Interviewer: The target is a bacterial HNH domain-containing protein: MFASPEREAGMIGEYECELCERIVGEVTKHHLIPRTRHSNKKNKKEFDRTEVRTRLALFCRPCHKQVHAVLTEKQLERDYNTLDFLKEHEEIAKFIAWIKTKPAGTQVTVRTNKKKGR

The starting nanobody, numbered sequentially, is: QVQLVETGGGLVQAGGSLRLSCAASGRTSRIKSMAWFRQAPGTEREFVALIVLEDITDYADSVKGRFVISRDNDKNMAYLQMNSLKSEDTAIYYCGAILRASSGNLAEEEAYNYWGQGTQVTVSS

A model of the two together, with the target as the first chain:
């Protein structure tokens, strides 16, 4: 279960947003791997445990809101559970290209998936 | 651009302790993840410990319970406290860092974008 971006406590400090790559003053945590869906083994189970415990991304609030506006929790868990997959999504990629041109702290109104469902 | 510098290596007797430091310079933003790897002659670089953010840590089984990774919240510094040292801990210790997300396993050296030059740790019997 994913926490809403609006409800998640932000981490204050100078961070790089991992979606848009801007340097920002606040990020929130986005957990990429559902605990039960990823079991990509290499040699040892410890790689799997380490990956689960450490696979999170730090997103600025506009990027985090956009991810949840474009993708449902089920889609995130099933189809977009890596940062590479998220960045390959057409609407996410377009948003990244746009927001990279904006100063940190730019207020952004994001659209919901309901508009795209038509 | 980030430069990493390891310090604190040296010669120590088995059973002793050392504390390694890794200082990152060239950027003011906080580094998401820092790690220590080590390499003995004739071997591949092996994972030792990692820290994500300020408190998410993991360790190689061979050092668990003996080594503690930590970092300074106000600076981009990481530390490796090495206790109960054994001769098999002899190696060059490298600090690695990621400024942004990797899609890979953080216990693999390919996950890290920046590396220091290494510091030698030698444990005598």
């Amino acid at each position: 279960m994913f926490a809403s971006p609006e409800r998640e406590a932000g981490m204050i400090g100078e961070y790089e947003c991992e979606l848009c790559e801007r340097i920002v003053g606040e990020v929130t945590k986005h957990h990429l791997i559902p605990r039960t869906r990823h079991s990509n083994k290499k040699n040892k189970k410890e790689f799997d445990r380490t990956e689960v415990r450490t696979r999170l991304a730090l997103f600025c609030r506009p990027c985090h809101k956009q991810v949840h506006a474009v993708l449902t929790e089920k889609q995130l868990e099933r189809d977009y559970n890596t940062l590479d997959f998220l960045k390959e999504h057409e609407e996410i990629a377009k948003f990244i290209a746009w927001i990279k041109t904006k100063p940190a702290g730019t207020q952004v109104t994001v659209r919901t998936n309901k508009k795209k469902g038509r | 651009q980030v430069q990493l510098v390891e310090t604190g290596g040296g010669l120590v007797q088995a059973g002793g302790s050392l504390r390694l430091s890794c200082a990152a310079s060239g950027r003011t933003s906080r580094i998401k993840s820092m790690a220590w790897f080590r390499q003995a002659p004739g071997t591949e670089r092996e994972f030792v410990a990692l820290i994500v953010l300020e408190d998410i840590t993991d360790y190689a089984d061979s050092v668990k319970g003996r080594f503690v990774i930590s970092r300074d919240n106000d600076k981009n510094m990481a530390y490796l406290q090495m206790n109960s040292l054994k001769s098999e801990d002899t190696a060059i210790y490298y600090c690695g860092a990621i400024l942004r997300a990797s899609s890979g396993n953080l216990a693999e050296e390919e996950a890290y974008n920046y590396w220091g030059q290494g510091t030698q740790v030698t444990v005598s019997s």

Designer: All structures and outcomes here are computed, not measured.

Interviewer: Do D58->A and L106->P make the binder stick better?

Designer: Binder D58, in CDR2, hydrogen-bonds to target T50 and salt-bridges R53; L106, in CDR3, packs on target T54. Yes, predicted binding improves, and both enter the running best. A58 only grazes that helix, while P106 adds target R55. Binder L50, S103 and N105 gain contacts as CDR1 loses some. Proline may steady CDR3, though neither substitution is tested alone.

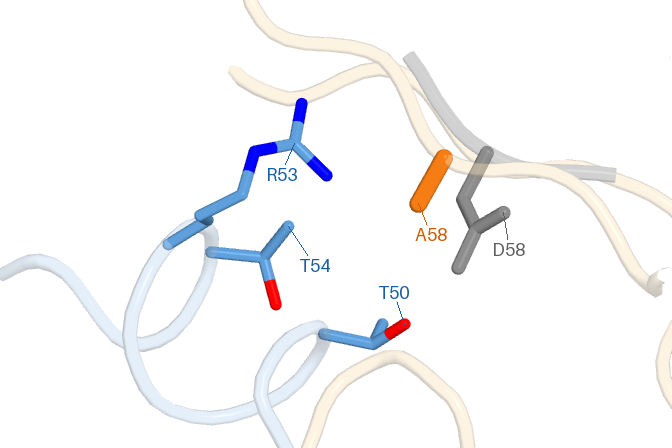
D58->A beside target T50, R53 and T54, with the old side chain gray, the new orange and target residues blue. The close-ups each come from a single predicted structure, whose polar contacts are dashed; the text follows the consensus of the predictions, so the two can differ.

Interviewer: Are I56->A, S103->G and A107->V worth it?

Designer: Binder I56 packs on target K29, and A107 grazes T50. Binder S103, in CDR3, touches target T82 and hydrogen-bonds to R55 and L83's backbone. Probably not; predicted binding falls sharply. V107 changes little, but A56 loses K29 and G103 keeps only its backbone bond to R55. Trimming two contacting side chains likely costs grip.

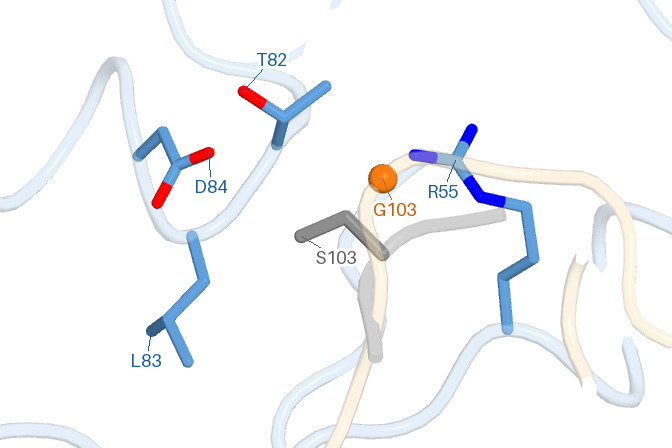
S103->G with target R55, T82 and L83.

Interviewer: Should A101->H, S103->R and N105->H go into affinity maturation?

Designer: In CDR3, A101's backbone bonds to target E18, S103 holds R55, T82 and L83, and N105 packs on E51. No; they are predicted to undermine binding. The histidines add hydrogen bonds to target E16 and D48, but R103 trades serine's contacts for a salt bridge to D84, perhaps a poor exchange.

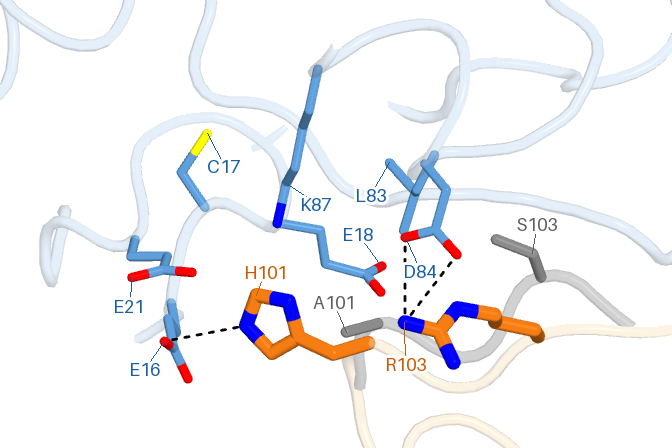
A101->H and S103->R near target E16, E18 and D84.

Interviewer: Do K32->L, S33->A and P106->R help?

Designer: In CDR1, K32 salt-bridges target E18 and bonds to L56's backbone, while S33 has no steady contact. Binder P106 rests on target T54 and R55. No, predicted binding is far worse, with no reliable pose. Leucine cannot make lysine's polar bonds, which may contribute.

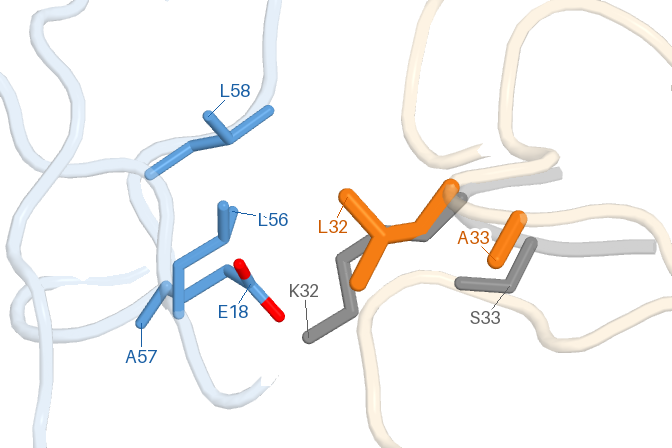
K32->L and S33->A near target E18 and L56.

Interviewer: Is it worth trying L50->V, S103->Y and P106->S?

Designer: Binder L50, in CDR2, joins P106 against target T54; S103 sits by T82 and L83. Probably not; a steep fall is predicted, and no convincing complex forms. Thinner packing on T54 or crowding by tyrosine could be responsible.

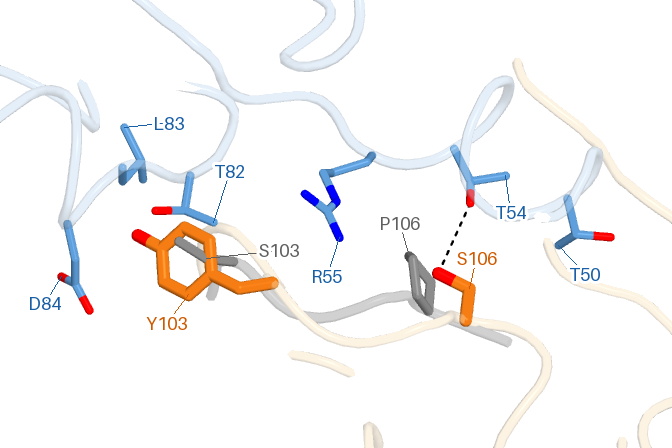
S103->Y and P106->S near target T54, R55, T82 and L83.

Interviewer: Should K32->P and L53->E go forward?

Designer: Binder K32 pairs with target E18, and L53, in CDR2, packs on M11, K29 and L58. No; modelled binding suffers badly, leaving the pose uncertain. Losing the salt bridge and putting charge on a largely nonpolar patch are both plausible causes.

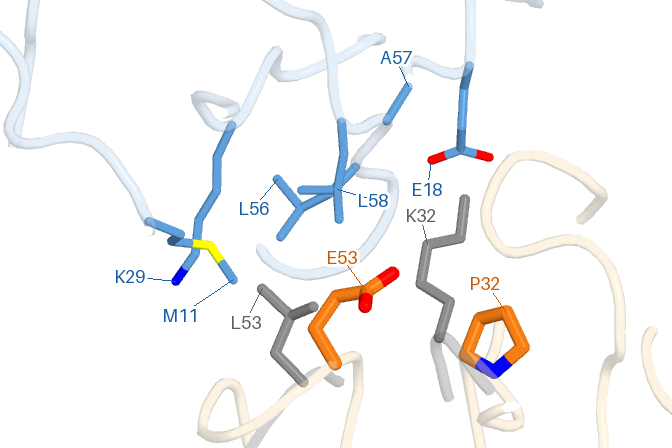
L53->E and K32->P near target M11, E18, K29 and L58.

Interviewer: Does P106->D alone improve the grip?

Designer: The binder's proline lies against target T54 and R55. No, predicted binding drops steeply, without a dependable pose. Aspartate might seem a partner for R55, but nonpolar packing or proline's rigidity apparently matters more.

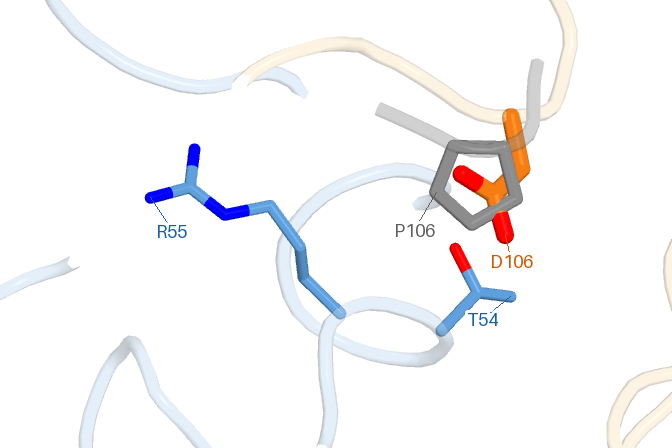
P106->D beside target T54 and R55.

Interviewer: What about D55->K with N105->S?

Designer: Binder D55, in CDR2, brushes target K29, and N105 packs on E51. Probably not worthwhile; a large loss is predicted, with no settled placement. The new lysine may repel K29, though the shorter serine could also matter.

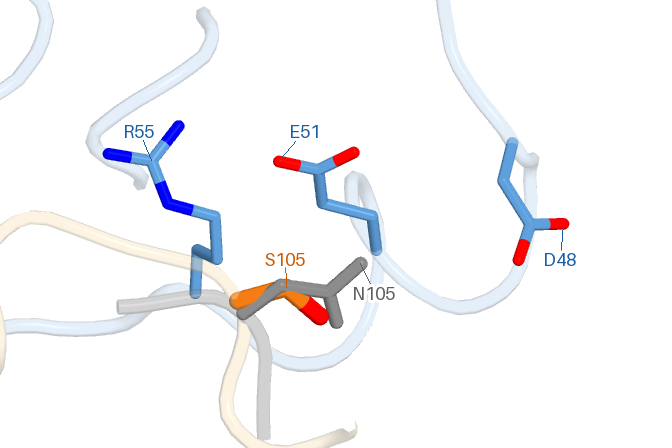
N105->S near target D48, E51 and R55.

Interviewer: Do R100->H, S103->A and P106->A belong in the next round?

Designer: Binder R100, in CDR3, salt-bridges target E16 and packs on E18; S103 and P106 both contact R55. No; they appear to weaken predicted binding. H100 and A106 barely reach the target, and A103 loses T82 and L83. The cost may be shared.

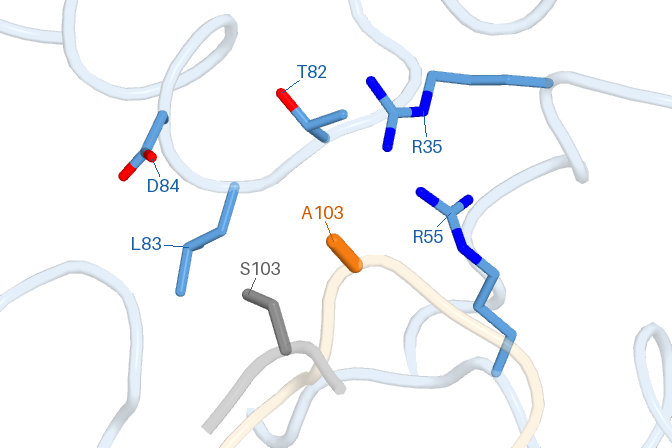
S103->A with target R55, T82 and L83.

Interviewer: Does A101->G make the binder hold tighter?

Designer: Binder A101 contacts target E18 through its backbone. Yes, predicted binding improves, and G101 joins the running best. The same hydrogen bond remains, so contacts don't explain the gain; glycine may let the loop bend more comfortably.

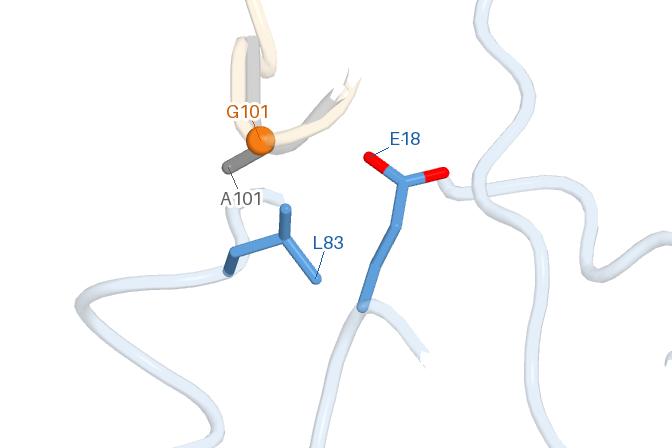
A101->G near target E18 and L83.

Interviewer: Are L53->G, S103->W and P106->G worth making?

Designer: Binder L53 covers target M11, K29 and L58, S103 touches T82, and P106 touches T54. Probably not; predicted binding plunges, and no credible pose emerges. The glycines remove packing side chains, and tryptophan may not fit.

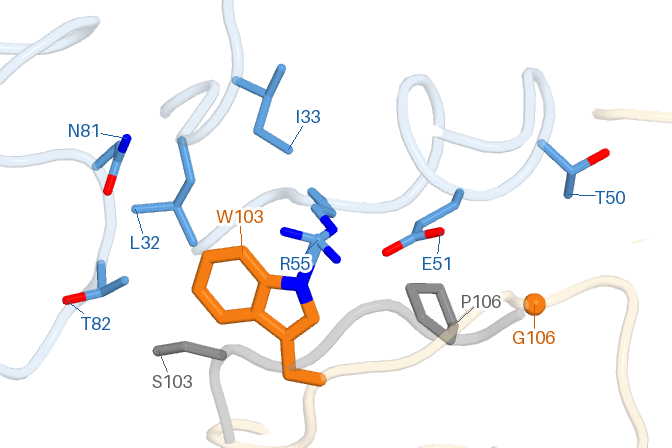
S103->W and P106->G near target L32, R55 and T82.

Interviewer: Should we advance R100->Q and S103->R?

Designer: Binder R100 now packs on target Y15, E18 and L58, while S103 still holds R55, T82 and L83. No; binding is expected to weaken. Q100 keeps only E18, and R103 again shifts to D84. Binder I56 gains target L56, but apparently the additions don't repay the losses.

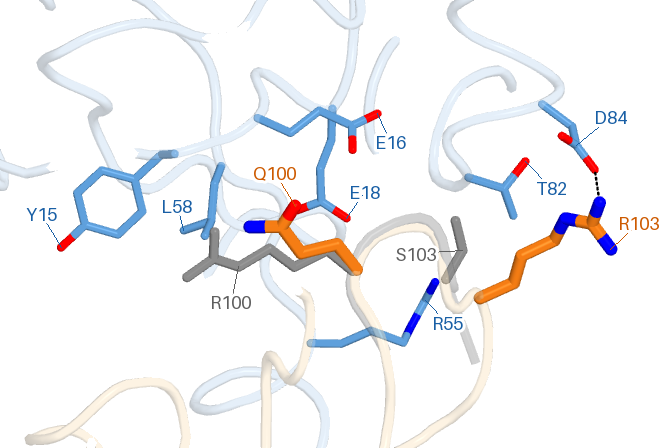
R100->Q and S103->R near target Y15, E18, L58 and D84.

Interviewer: Does V52->T strengthen the interaction?

Designer: Binder V52, in CDR2, packs on target T54 and L56. No, predicted binding is much worse. T52 keeps only T54, and binder L53 and I56 lose target K29 as binder E54 moves onto M11 and K29. Threonine matches valine's size, so its hydroxyl probably unsettles the loop's nonpolar packing.

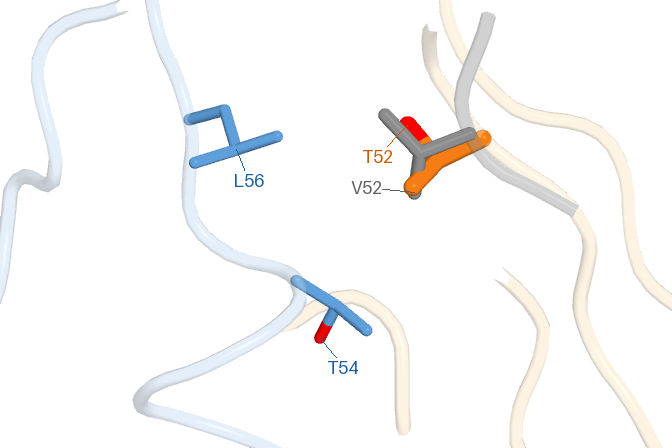
V52->T beside target T54 and L56.

Interviewer: Is K32->E worth a try?

Designer: The binder's lysine bonds to target E18 and the backbone of L56. Probably not; a severe loss is predicted, with no trustworthy pose. Glutamate would face another negative charge. All three replacements tried here remove the positive charge, suggesting it anchors the binder.

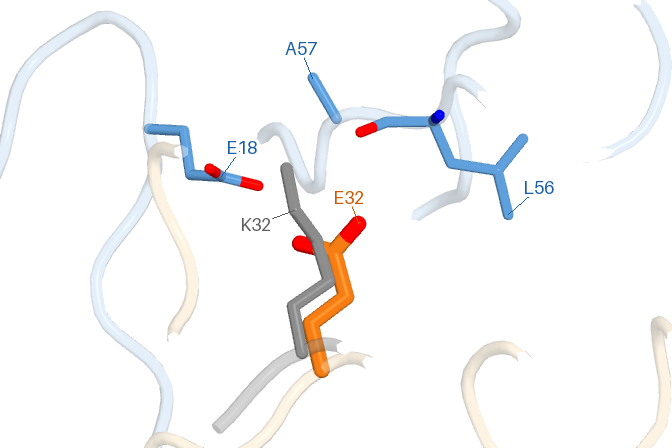
K32->E near target E18 and L56.

Interviewer: Should A58->L and S103->G be included?

Designer: Binder A58 now packs on target T50, and S103 reaches R55, T82 and L83. No; they greatly reduce predicted binding. L58 adds target T54 and binder I56 adds L56, but G103 loses T82 and L83. That recurring loss is suspect, although leucine isn't cleared.

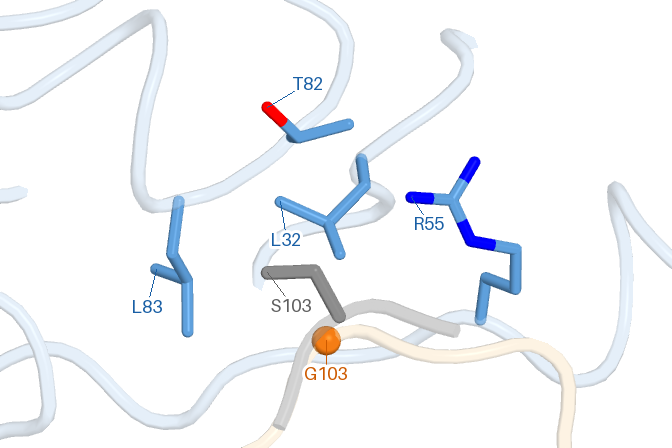
S103->G with target L32, R55, T82 and L83.

Interviewer: Does L53->Y help the binder stick?

Designer: The binder's leucine packs on target M11, K29 and L58. No, predicted binding stays roughly level, so the running best keeps leucine. Y53 packs along target L56, A57 and L58 and hydrogen-bonds to E18 and L58's backbone. It leaves M11 and K29, and binder V52 loses T54, so the changes seem to cancel.

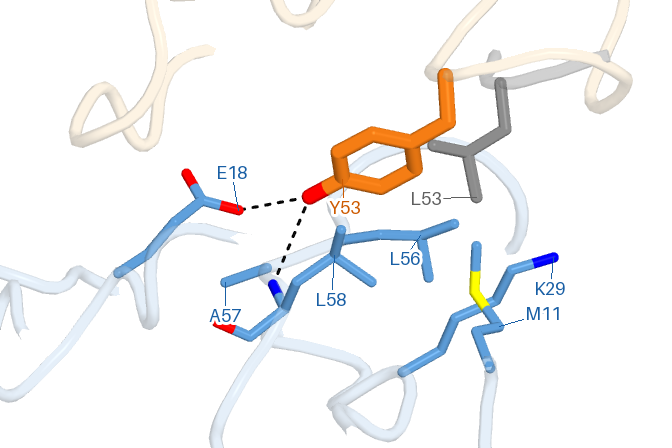
L53->Y among target M11, E18, K29, L56 and L58.

Interviewer: Are R100->L, S102->N and S103->D worth it?

Designer: In CDR3, R100 packs on target Y15, E18 and L58, S102 skims E18 and L83, and S103 holds R55, T82 and L83. Probably, yes. A gain is predicted, and all three enter the running best. L100 retains E18 and L58, while N102 hardly touches anything. D103 preserves serine's contacts and adds packing on target L32 and L83. That fuller fit may help, but no substitution is isolated.

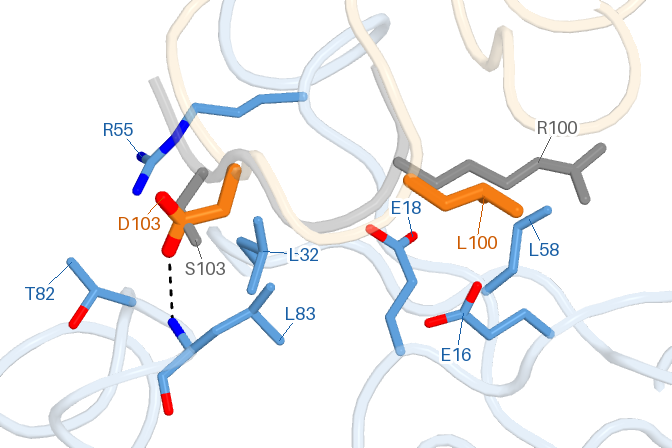
S103->D and R100->L near target E18, L32, L58, T82 and L83.

Interviewer: Should L50->K, L53->Y and D103->G go into maturation?

Designer: Binder L50 packs on target T54, L53 on M11, K29 and L58, and D103 on L32, T82 and L83. No; predicted binding falls heavily. K50 hydrogen-bonds to T54 and Y53 to E18, but G103 keeps only its R55 bond, and binder V52, L100 and P106 each lose a contact. Tyrosine alone was neutral earlier, which points toward K50 or G103.

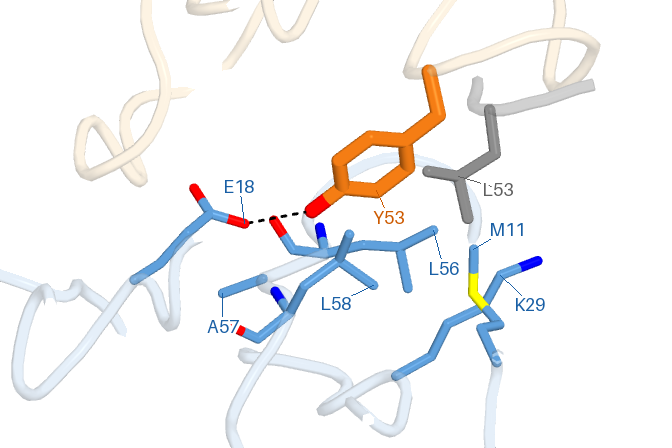
L53->Y near target E18, L56, A57 and L58.

Interviewer: Which candidate is best overall?

Designer: The one carrying D58->A, R100->L, A101->G, S102->N, S103->D and L106->P. It has a confidently modelled interface and far better predicted binding than the start: QVQLVETGGGLVQAGGSLRLSCAASGRTSRIKSMAWFRQAPGTEREFVALIVLEDITAYADSVKGRFVISRDNDKNMAYLQMNSLKSEDTAIYYCGAILLGNDGNPAEEEAYNYWGQGTQVTVSS

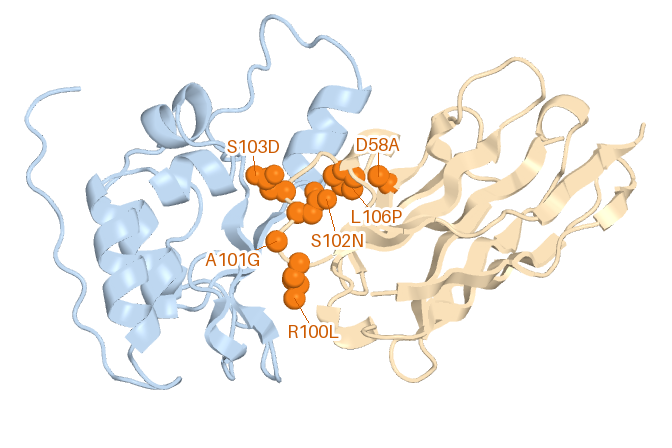
The final complex, target pale blue and binder pale orange, with side chains differing from the start as orange spheres.

Interviewer: What does this target want from a binder?

Designer: The predictions favor lysine at binder position 32, facing target E18 and L56's backbone. They favor nonpolar packing from binder L50, V52 and P106 around target T54, and from L53 on M11, K29 and L58, where tyrosine is tolerated by fitting differently.

In CDR3, they favor glycine at 101 and, less certainly, a compact polar residue at 103, serine or aspartate, that reaches target T82 and bonds to L83's backbone. Leucine can serve at 100.

They argue against reversing the charge at binder 32, adding a hydroxyl at 52 or placing aspartate at 106. Stripping or greatly enlarging the side chain at 103 also accompanies predicted losses, though always alongside other substitutions. New hydrogen bonds and salt bridges bring no predicted gain here when they displace existing packing.